# Fitting a nanobody to a CI repressor-like protein

The target is a Parapedobacter protein containing a bacteriophage CI repressor helix-turn-helix domain, and the sequence used here may be just one domain of it. The binder is a 121-residue nanobody. All structures and outcomes below are computational predictions, not measurements.

Target sequence: MQNDKGVEINQRFFYALDKLVSEGSLKSARAFCMENDYLVTNLSRLRKEPSREFPLHLLEALVKDYGVSGDWLLTGKGHIIKKSLYM

Starting nanobody: QVQLQESGGGLVQAGGSLRLSCAASGRTLSSYNFGWFRQAPGTEREFVAAIIWKSGLTYYADSVKGRFTISIDKAKNTVYLQMNSLKPEDTAVYYCAAARGYLSPGGDVYWGQGTQVTVSS

This is the structural model for those sequences.
């Protein structure tokens, strides 16, 4: 079971996922699951039960493949989408 | 391992347009971010534009925003840089770059050999 900080990260994950789908950057939550070897039903369970331990590779996928800011995802601070791929 | 080959450079007059191509080959190209950098004589290599293969999300240096467009043709494994409204200060060798994460020098970044772009006034 995740603590309150883990719950917050889980909630930011779903906020970002839903935003990406609504903007057309991601076709669907189902497509995201298929890309990451994850069952759609398991993702639905994580959404409904945010205290469940979150699979780290799904967080990485948002950051790596869809440009979600790791700082925002983990802390809630800053921009949701990376401002640059260059450092 | 990724290999990158740029093409499309040349001489163009100010105000003109040019499209650069970067043919990519290797395994799992879909897991890479791609970008264009440029370097004029006596300067450091400068970021120009980047694109995430999977999402199509793009990034631009302020100096080229609104004039340059990066895109990707996934079927051809080719990254393009459409350069419009060219200025003499765009004169440089343009390099294609690929990385699984940030396109930062000193990391695991693959580079092409470069293609010269010369903009005359």
């Amino acid at each position: 079971m995740q603590n309150d900080k883990g719950v917050e990260i889980n909630q930011r994950f779903f906020y970002a996922l839903d935003k990406l789908v609504s903007e057309g950057s991601l076709k669907s939550a189902r497509a995201f699951c298929m890309e990451n070897d994850y069952l759609v039903t398991n993702l639905s369970r994580l959404r409904k039960e945010p205290s469940r331990e979150f699979p780290l590779h799904l967080l990485e996928a948002l950051v790596k493949d869809y440009g979600v800011s790791g700082d925002w995802l983990l802390t809630g601070k800053g921009h949701i989408i990376k401002k640059s791929l260059y450092m | 391992q990724v290999q990158l080959q740029e093409s499309g450079g040349g001489l163009v007059q100010a105000g003109g347009s040019l499209r650069l191509s970067c043919a990519a080959s290797g395994r799992t190209l879909s897991s890479y971010n791609f970008g264009w950098f440029r370097q004029a004589p006596g300067t450091e290599r400068e970021f120009v534009a980047a694109i995430i293969w999977k999402s199509g999300l793009t990034y631009y240096a302020d100096s080229v925003k609104g004039r340059f467009t990066i895109s990707i043709d996934k079927a051809k494994n080719t990254v393009y840089l459409q350069m419009n409204s060219l200025k003499p200060e765009d004169t440089a060798v343009y390099y294609c770059a690929a990385a699984r994460g940030y396109l930062s020098p000193g990391g695991d970044v693959y580079w092409g050999q470069g293609t010269q772009v010369t903009v005359s006034s």

Numbering runs sequentially along each chain, with no antibody scheme. The starting design covers two neighboring features of the target: a helix carrying D65 and Y66, and the C-terminal tail from K82 to M87. The nanobody's CDR2 spans both, while CDR1, CDR3 and two framework phenylalanines meet the tail. Each variant is built on, and compared with, the working design, meaning the best one so far.

## 1. N33→E

The binder's N33, in CDR1, rests against target L85. Glutamate here brings a large predicted loss, and the variant has no reliable pose. A negative charge may be costly beside a leucine.

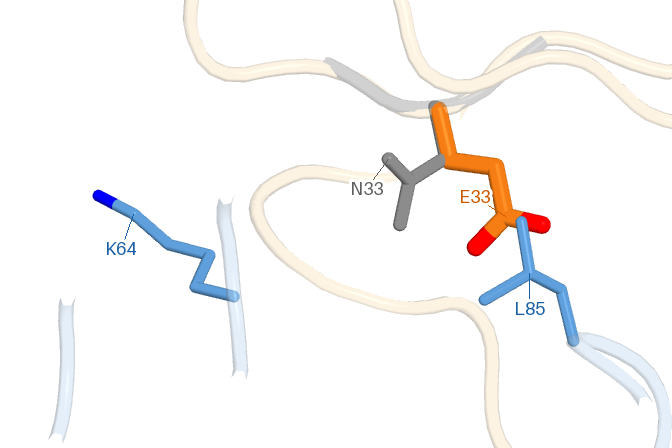
N33→E, laid onto the earlier design's pose near target K64 and L85, with the old side chain gray, the new one orange and target residues blue. Here and below, any dashes link polar atoms that lie close in one sampled model; the description keeps to bonds found in a majority of the models.

## 2. Y59→L, Y102→R, L103→P

In CDR2, Y59 lies along target K82 through L85 and hydrogen-bonds to the K82 backbone. In CDR3, Y102 contacts K82, L85 and M87, while L103 pairs backbone to backbone with L85. The combination is computed to be strongly unfavorable, with no dependable pose. Three tail contacts change at once, so blame cannot be assigned.

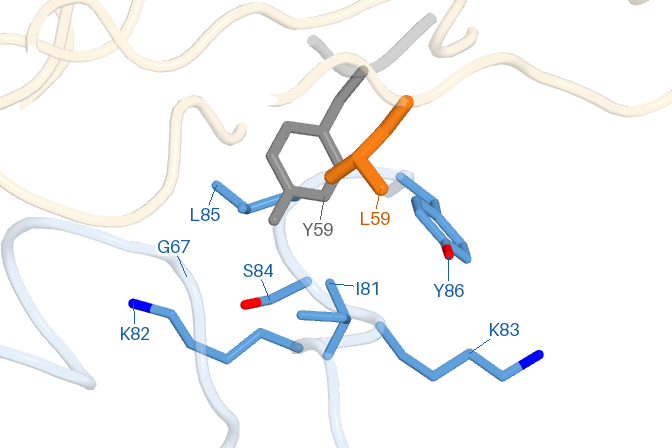
Y59→L beside target I81 through Y86.

## 3. Y59→R

This substitution changes only the tyrosine lying along target K82 through L85. It is predicted to be deleterious, and the binder's placement becomes uncertain. Arginine may be a poor stand-in for a flat ring beside two lysines.

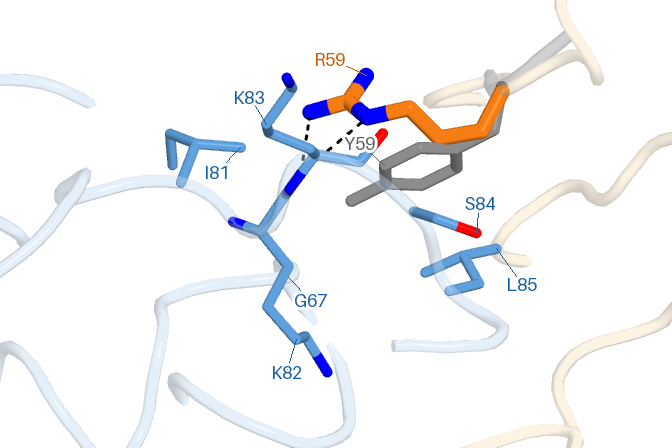
Y59→R beside target I81 through L85.

## 4. N33→W, A50→I, I52→K

All three binder positions touch target L85, and I52 also meets D65. The calculation strongly disfavors the variant and gives no trustworthy pose. Crowding around L85 is plausible, though no single substitution can be singled out.

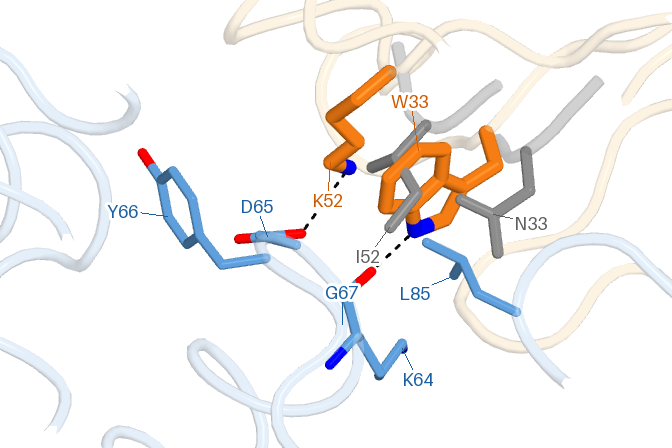
I52→K and N33→W near target K64, D65, Y66 and L85.

## 5. Y102→R

The CDR3 tyrosine against target K82, L85 and M87 now changes alone. The result is a large predicted loss without a settled pose. Positive charge probably suits neither K82 nor its nonpolar neighbors.

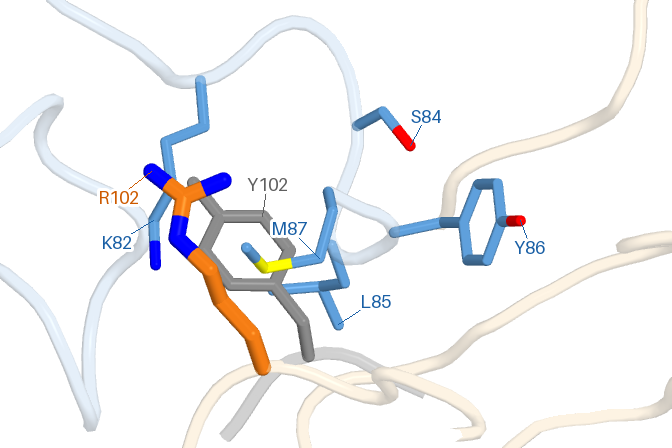
Y102→R beside target K82, L85 and M87.

## 6. S55→A, L57→R, L103→F

In CDR2, S55 hydrogen-bonds to the target's D65 backbone and touches Y66, while L57 only grazes Y66, G67 and I81. L103 makes its backbone bond to L85. Together the substitutions give a predicted gain, and this becomes the working design.

A55 gives up the hydrogen bond but stays against Y66. R57 forms a salt bridge with E23, bonds to the Y66 backbone and contacts I81. F103 keeps the L85 bond, leans on that side chain and adds a backbone bond to M87. Either of these richer sets of contacts could contribute.

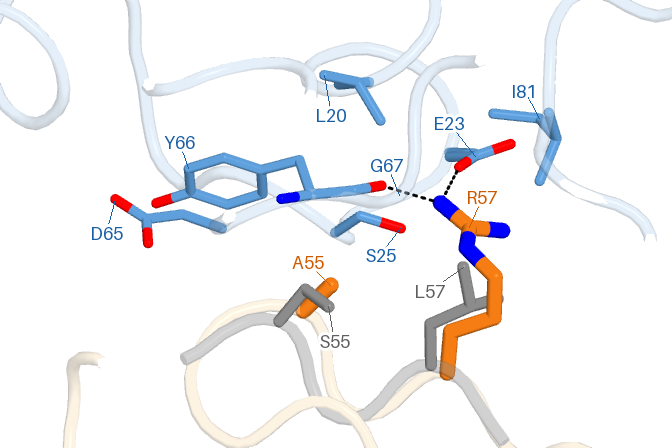
L57→R and S55→A near target E23, D65, Y66 and I81.

## 7. A50→S, A55→V, Y59→F

The binder's A50 touches target L85, A55 touches Y66, and Y59 bonds to the K82 backbone. Modest as they look, these substitutions are predicted to be strongly deleterious, leaving the pose unresolved. Losing the tyrosine hydroxyl may matter, but so may either other change.

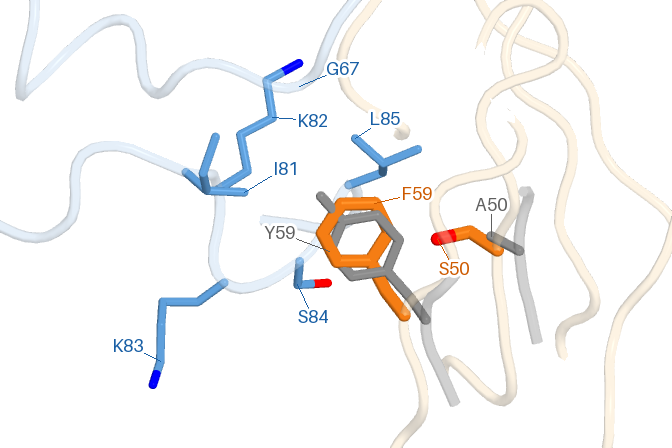
Y59→F and A50→S near target K82 through L85.

## 8. Y59→L

Leucine alone now replaces the ring running along target K82 through L85. This is computed to be very unfavorable, with no credible pose. Nonpolar character by itself seems insufficient here.

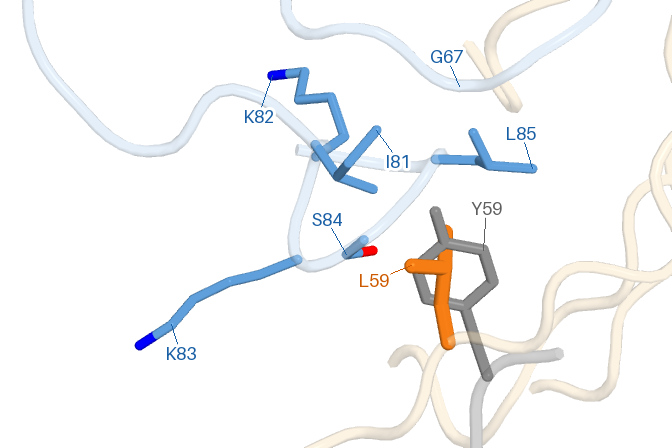
Y59→L beside target I81 through L85.

## 9. R57→V

The binder's R57 reaches target E23, the Y66 backbone and I81. Valine is disfavored by the calculation. It merely brushes S25 and I81, and is probably too short to make up for arginine's contacts.

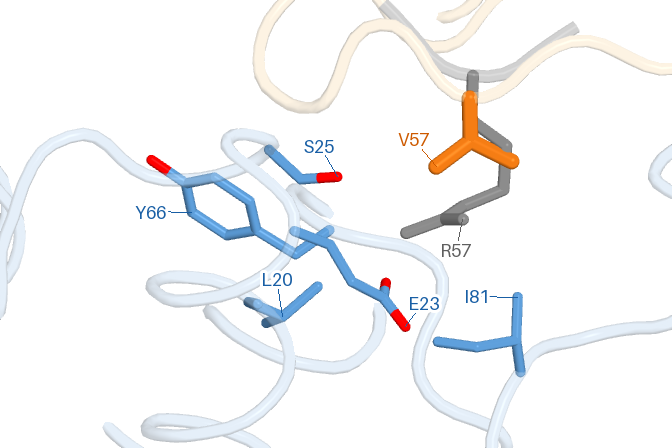
R57→V near target E23, S25, Y66 and I81.

## 10. A55→D, R57→S, Y102→T, P105→E

A55 sits against target Y66, R57 pairs with E23, Y102 covers part of the tail, and P105 in CDR3 skims M87. The set produces a large predicted loss and no reliable pose. Shrinking two large contact residues while adding two negative charges offers several possible causes.

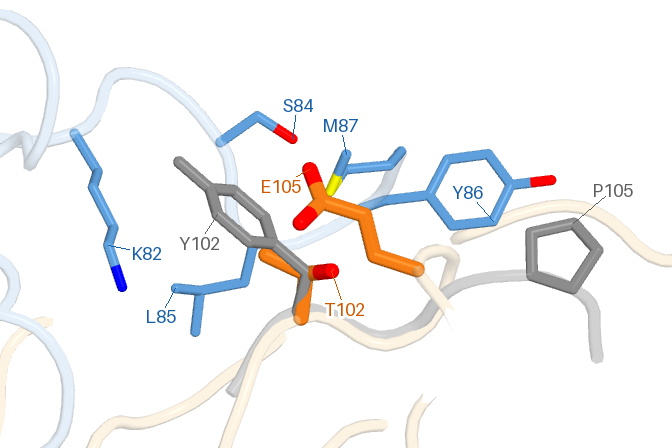
Y102→T and P105→E, laid onto the earlier design's pose near target K82, L85, Y86 and M87.

## 11. Y59→Q

Glutamine replaces the tyrosine that bonds to the target's K82 backbone. The substitution is strongly disfavored, and the pose is again uncertain. With arginine, leucine and glutamine each losing alone, the tail seems to need tyrosine's broad ring, perhaps with its hydroxyl.

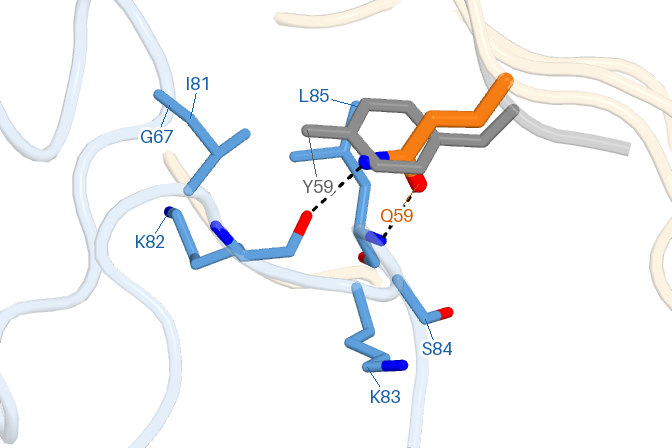
Y59→Q beside target I81 through L85.

## 12. R100→K

In CDR3, R100 sits near the like-charged target K64. Lysine is predicted to be neutral, so the working design keeps arginine. K100 makes no lasting target contact, and swapping one positive charge for another probably changes little.

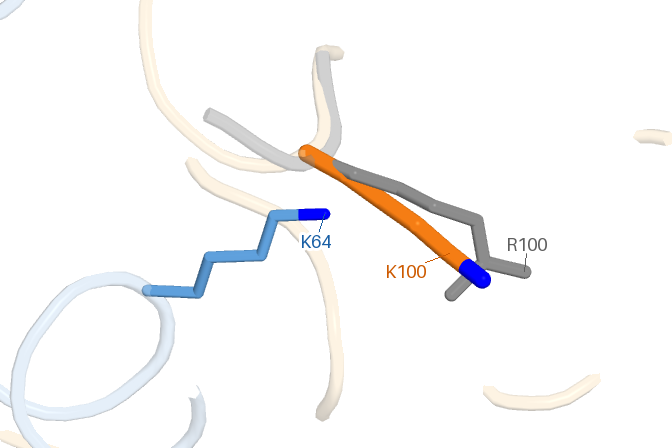
R100→K near target K64.

## 13. S31→G, R57→K, P105→A

S31 in CDR1 and P105 lightly touch target D65 and M87, respectively, while R57 bonds to E23 and Y66. The trio is computed to be highly unfavorable, with no clear pose. Lysine may not reproduce arginine's bonding, or the other two changes may loosen their loops.

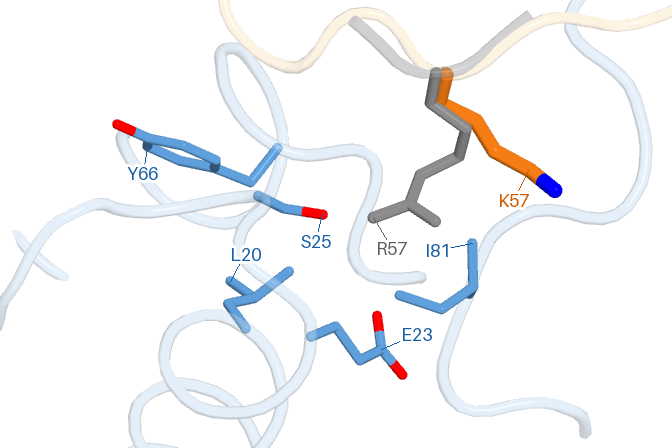
R57→K near target E23, Y66 and I81.

## 14. Y102→P

Proline replaces the binder's ring against target K82, L85 and M87, for a predicted loss. P102 only grazes K82 and L85, and Y59 also stops packing against K82. Proline likely covers too little of the tail.

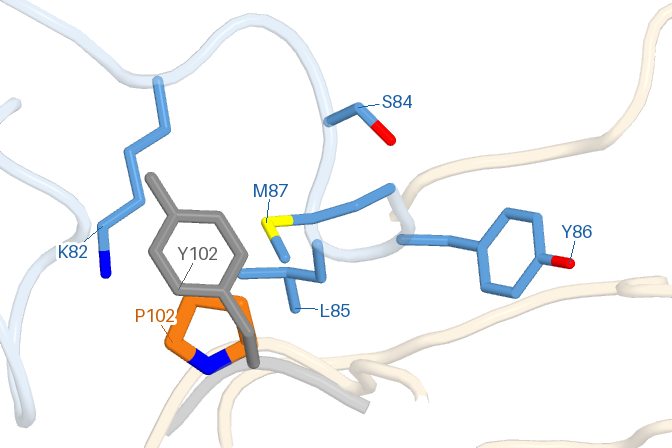
Y102→P beside target K82, L85 and M87.

## 15. Y102→F

This removes just the hydroxyl from the same tail-facing ring. It is predicted to be deleterious. F102 touches the same target residues, but the neighboring F103 loses its backbone bond to M87. A small shift of the tail could be responsible, though the contacts do not explain why it would move.

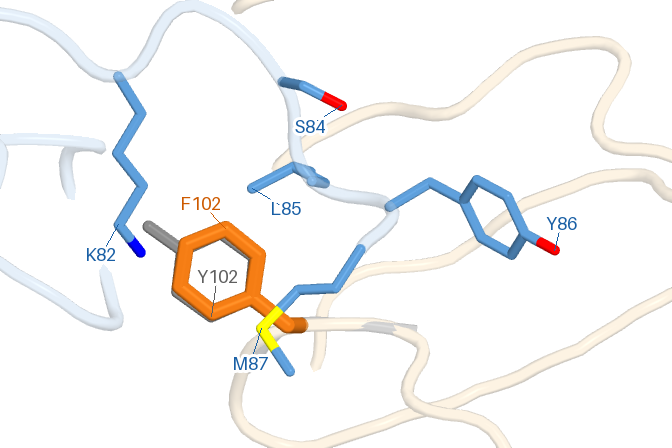
Y102→F beside target K82, L85 and M87.

## 16. R57→F

Phenylalanine replaces the binder arginine that bonds to target E23 and Y66 and touches I81. The calculation favors it, making this the working design.

F57 gives up both polar bonds and nestles against L20, S25 and I81, while Y102 gains contact with S84. This patch apparently accepts a large nonpolar ring as well as arginine, which suggests that valine lacked reach.

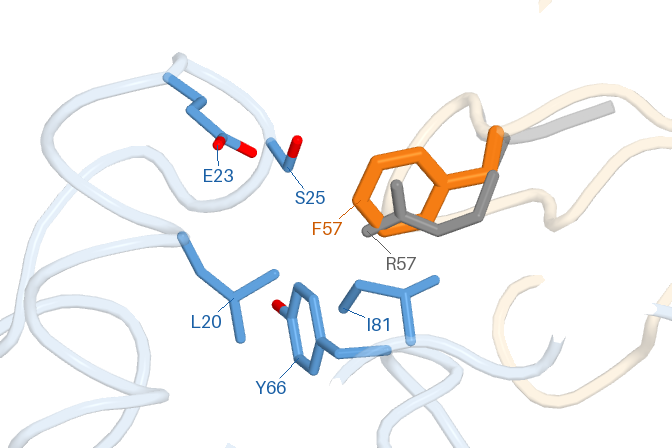
R57→F near target L20, E23, S25 and I81.

## 17. K54→M

In the working design, K54 of CDR2 forms salt bridges with target E35 and D65 and lies against D65 and Y66. Methionine brings a large predicted loss. It still touches all three residues but cannot pair with the acids, so the positive charge is probably what matters.

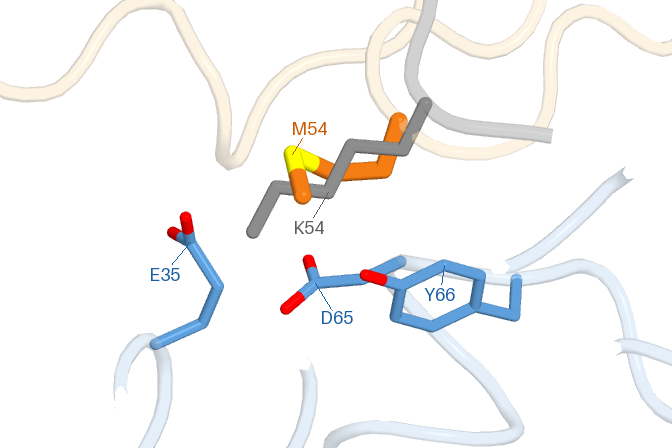
K54→M among target E35, D65 and Y66.

## 18. I52→L, F57→R, R100→N, Y102→L

Here I52 contacts target L85, and F57 sits against L20, S25 and I81. R100 grazes K64, and Y102 touches K82, S84, L85 and M87. The combination is predicted to be beneficial and becomes the working design.

L52 now meets Y66, and R57 restores its bonds to E23 and the Y66 backbone. N100 hydrogen-bonds to K64, replacing a like charge with a partner. L102 fits against V63, K82 and L85.

Elsewhere, the binder's N33 leaves L85 for a bond to the K64 backbone, and K54 packs against E35. F37 and F47 lose Y86, with F47 meeting M87 instead. Closer engagement of the helix may explain the gain, but no one substitution can take the credit.

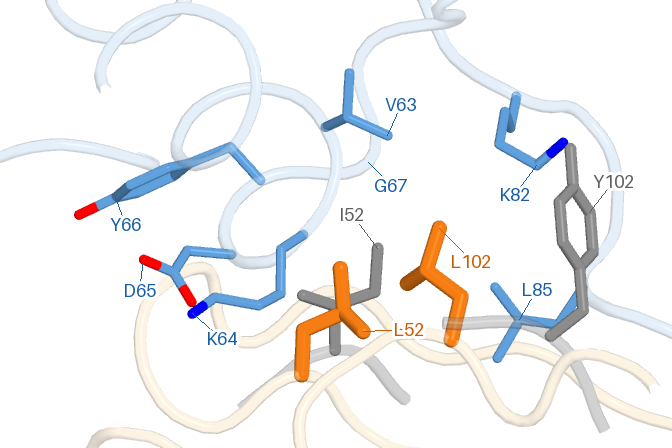
Y102→L and I52→L near target V63, Y66, K82 and L85.

## The resulting design

Variant 18 is the best overall, a large predicted gain over the start with a confidently modelled interface. It carries I52→L, S55→A, L57→R, R100→N, Y102→L and L103→F.

Final nanobody: QVQLQESGGGLVQAGGSLRLSCAASGRTLSSYNFGWFRQAPGTEREFVAAILWKAGRTYYADSVKGRFTISIDKAKNTVYLQMNSLKPEDTAVYYCAAANGLFSPGGDVYWGQGTQVTVSS

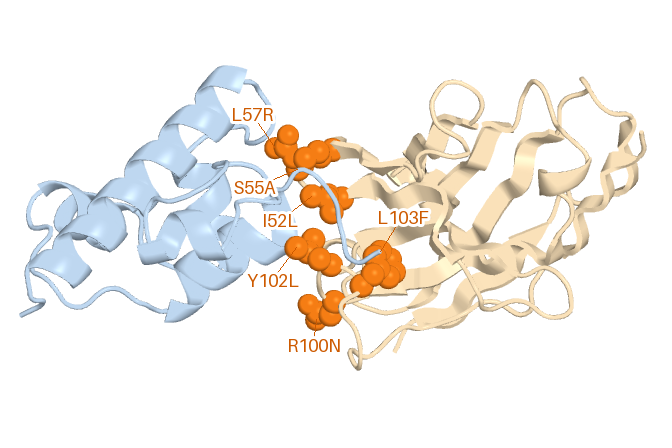
The final complex, with the target pale blue, the binder pale orange and side chains that differ from the start shown as orange spheres.

## What this target wants

The predictions favor a binder that holds both the helix and the tail. CDR2 carries much of the interface, with a positive lysine at 54 for the acidic E35 and D65 patch and tyrosine at 59 along the tail. Position 57 needs size and reach, either arginine toward target E23 or phenylalanine against L20 and I81.

The best design also places L52 and A55 against target Y66, N33 and N100 as neutral hydrogen-bonding partners for K64, and L102 between helix and tail. The substitutions among these were favored only in combination, as was F103.

The calculations argue against glutamate at binder position 33, removing the charge at 54, a short side chain such as valine at 57, and replacing Y59. At 102, arginine, proline and even phenylalanine are all disfavored relative to tyrosine.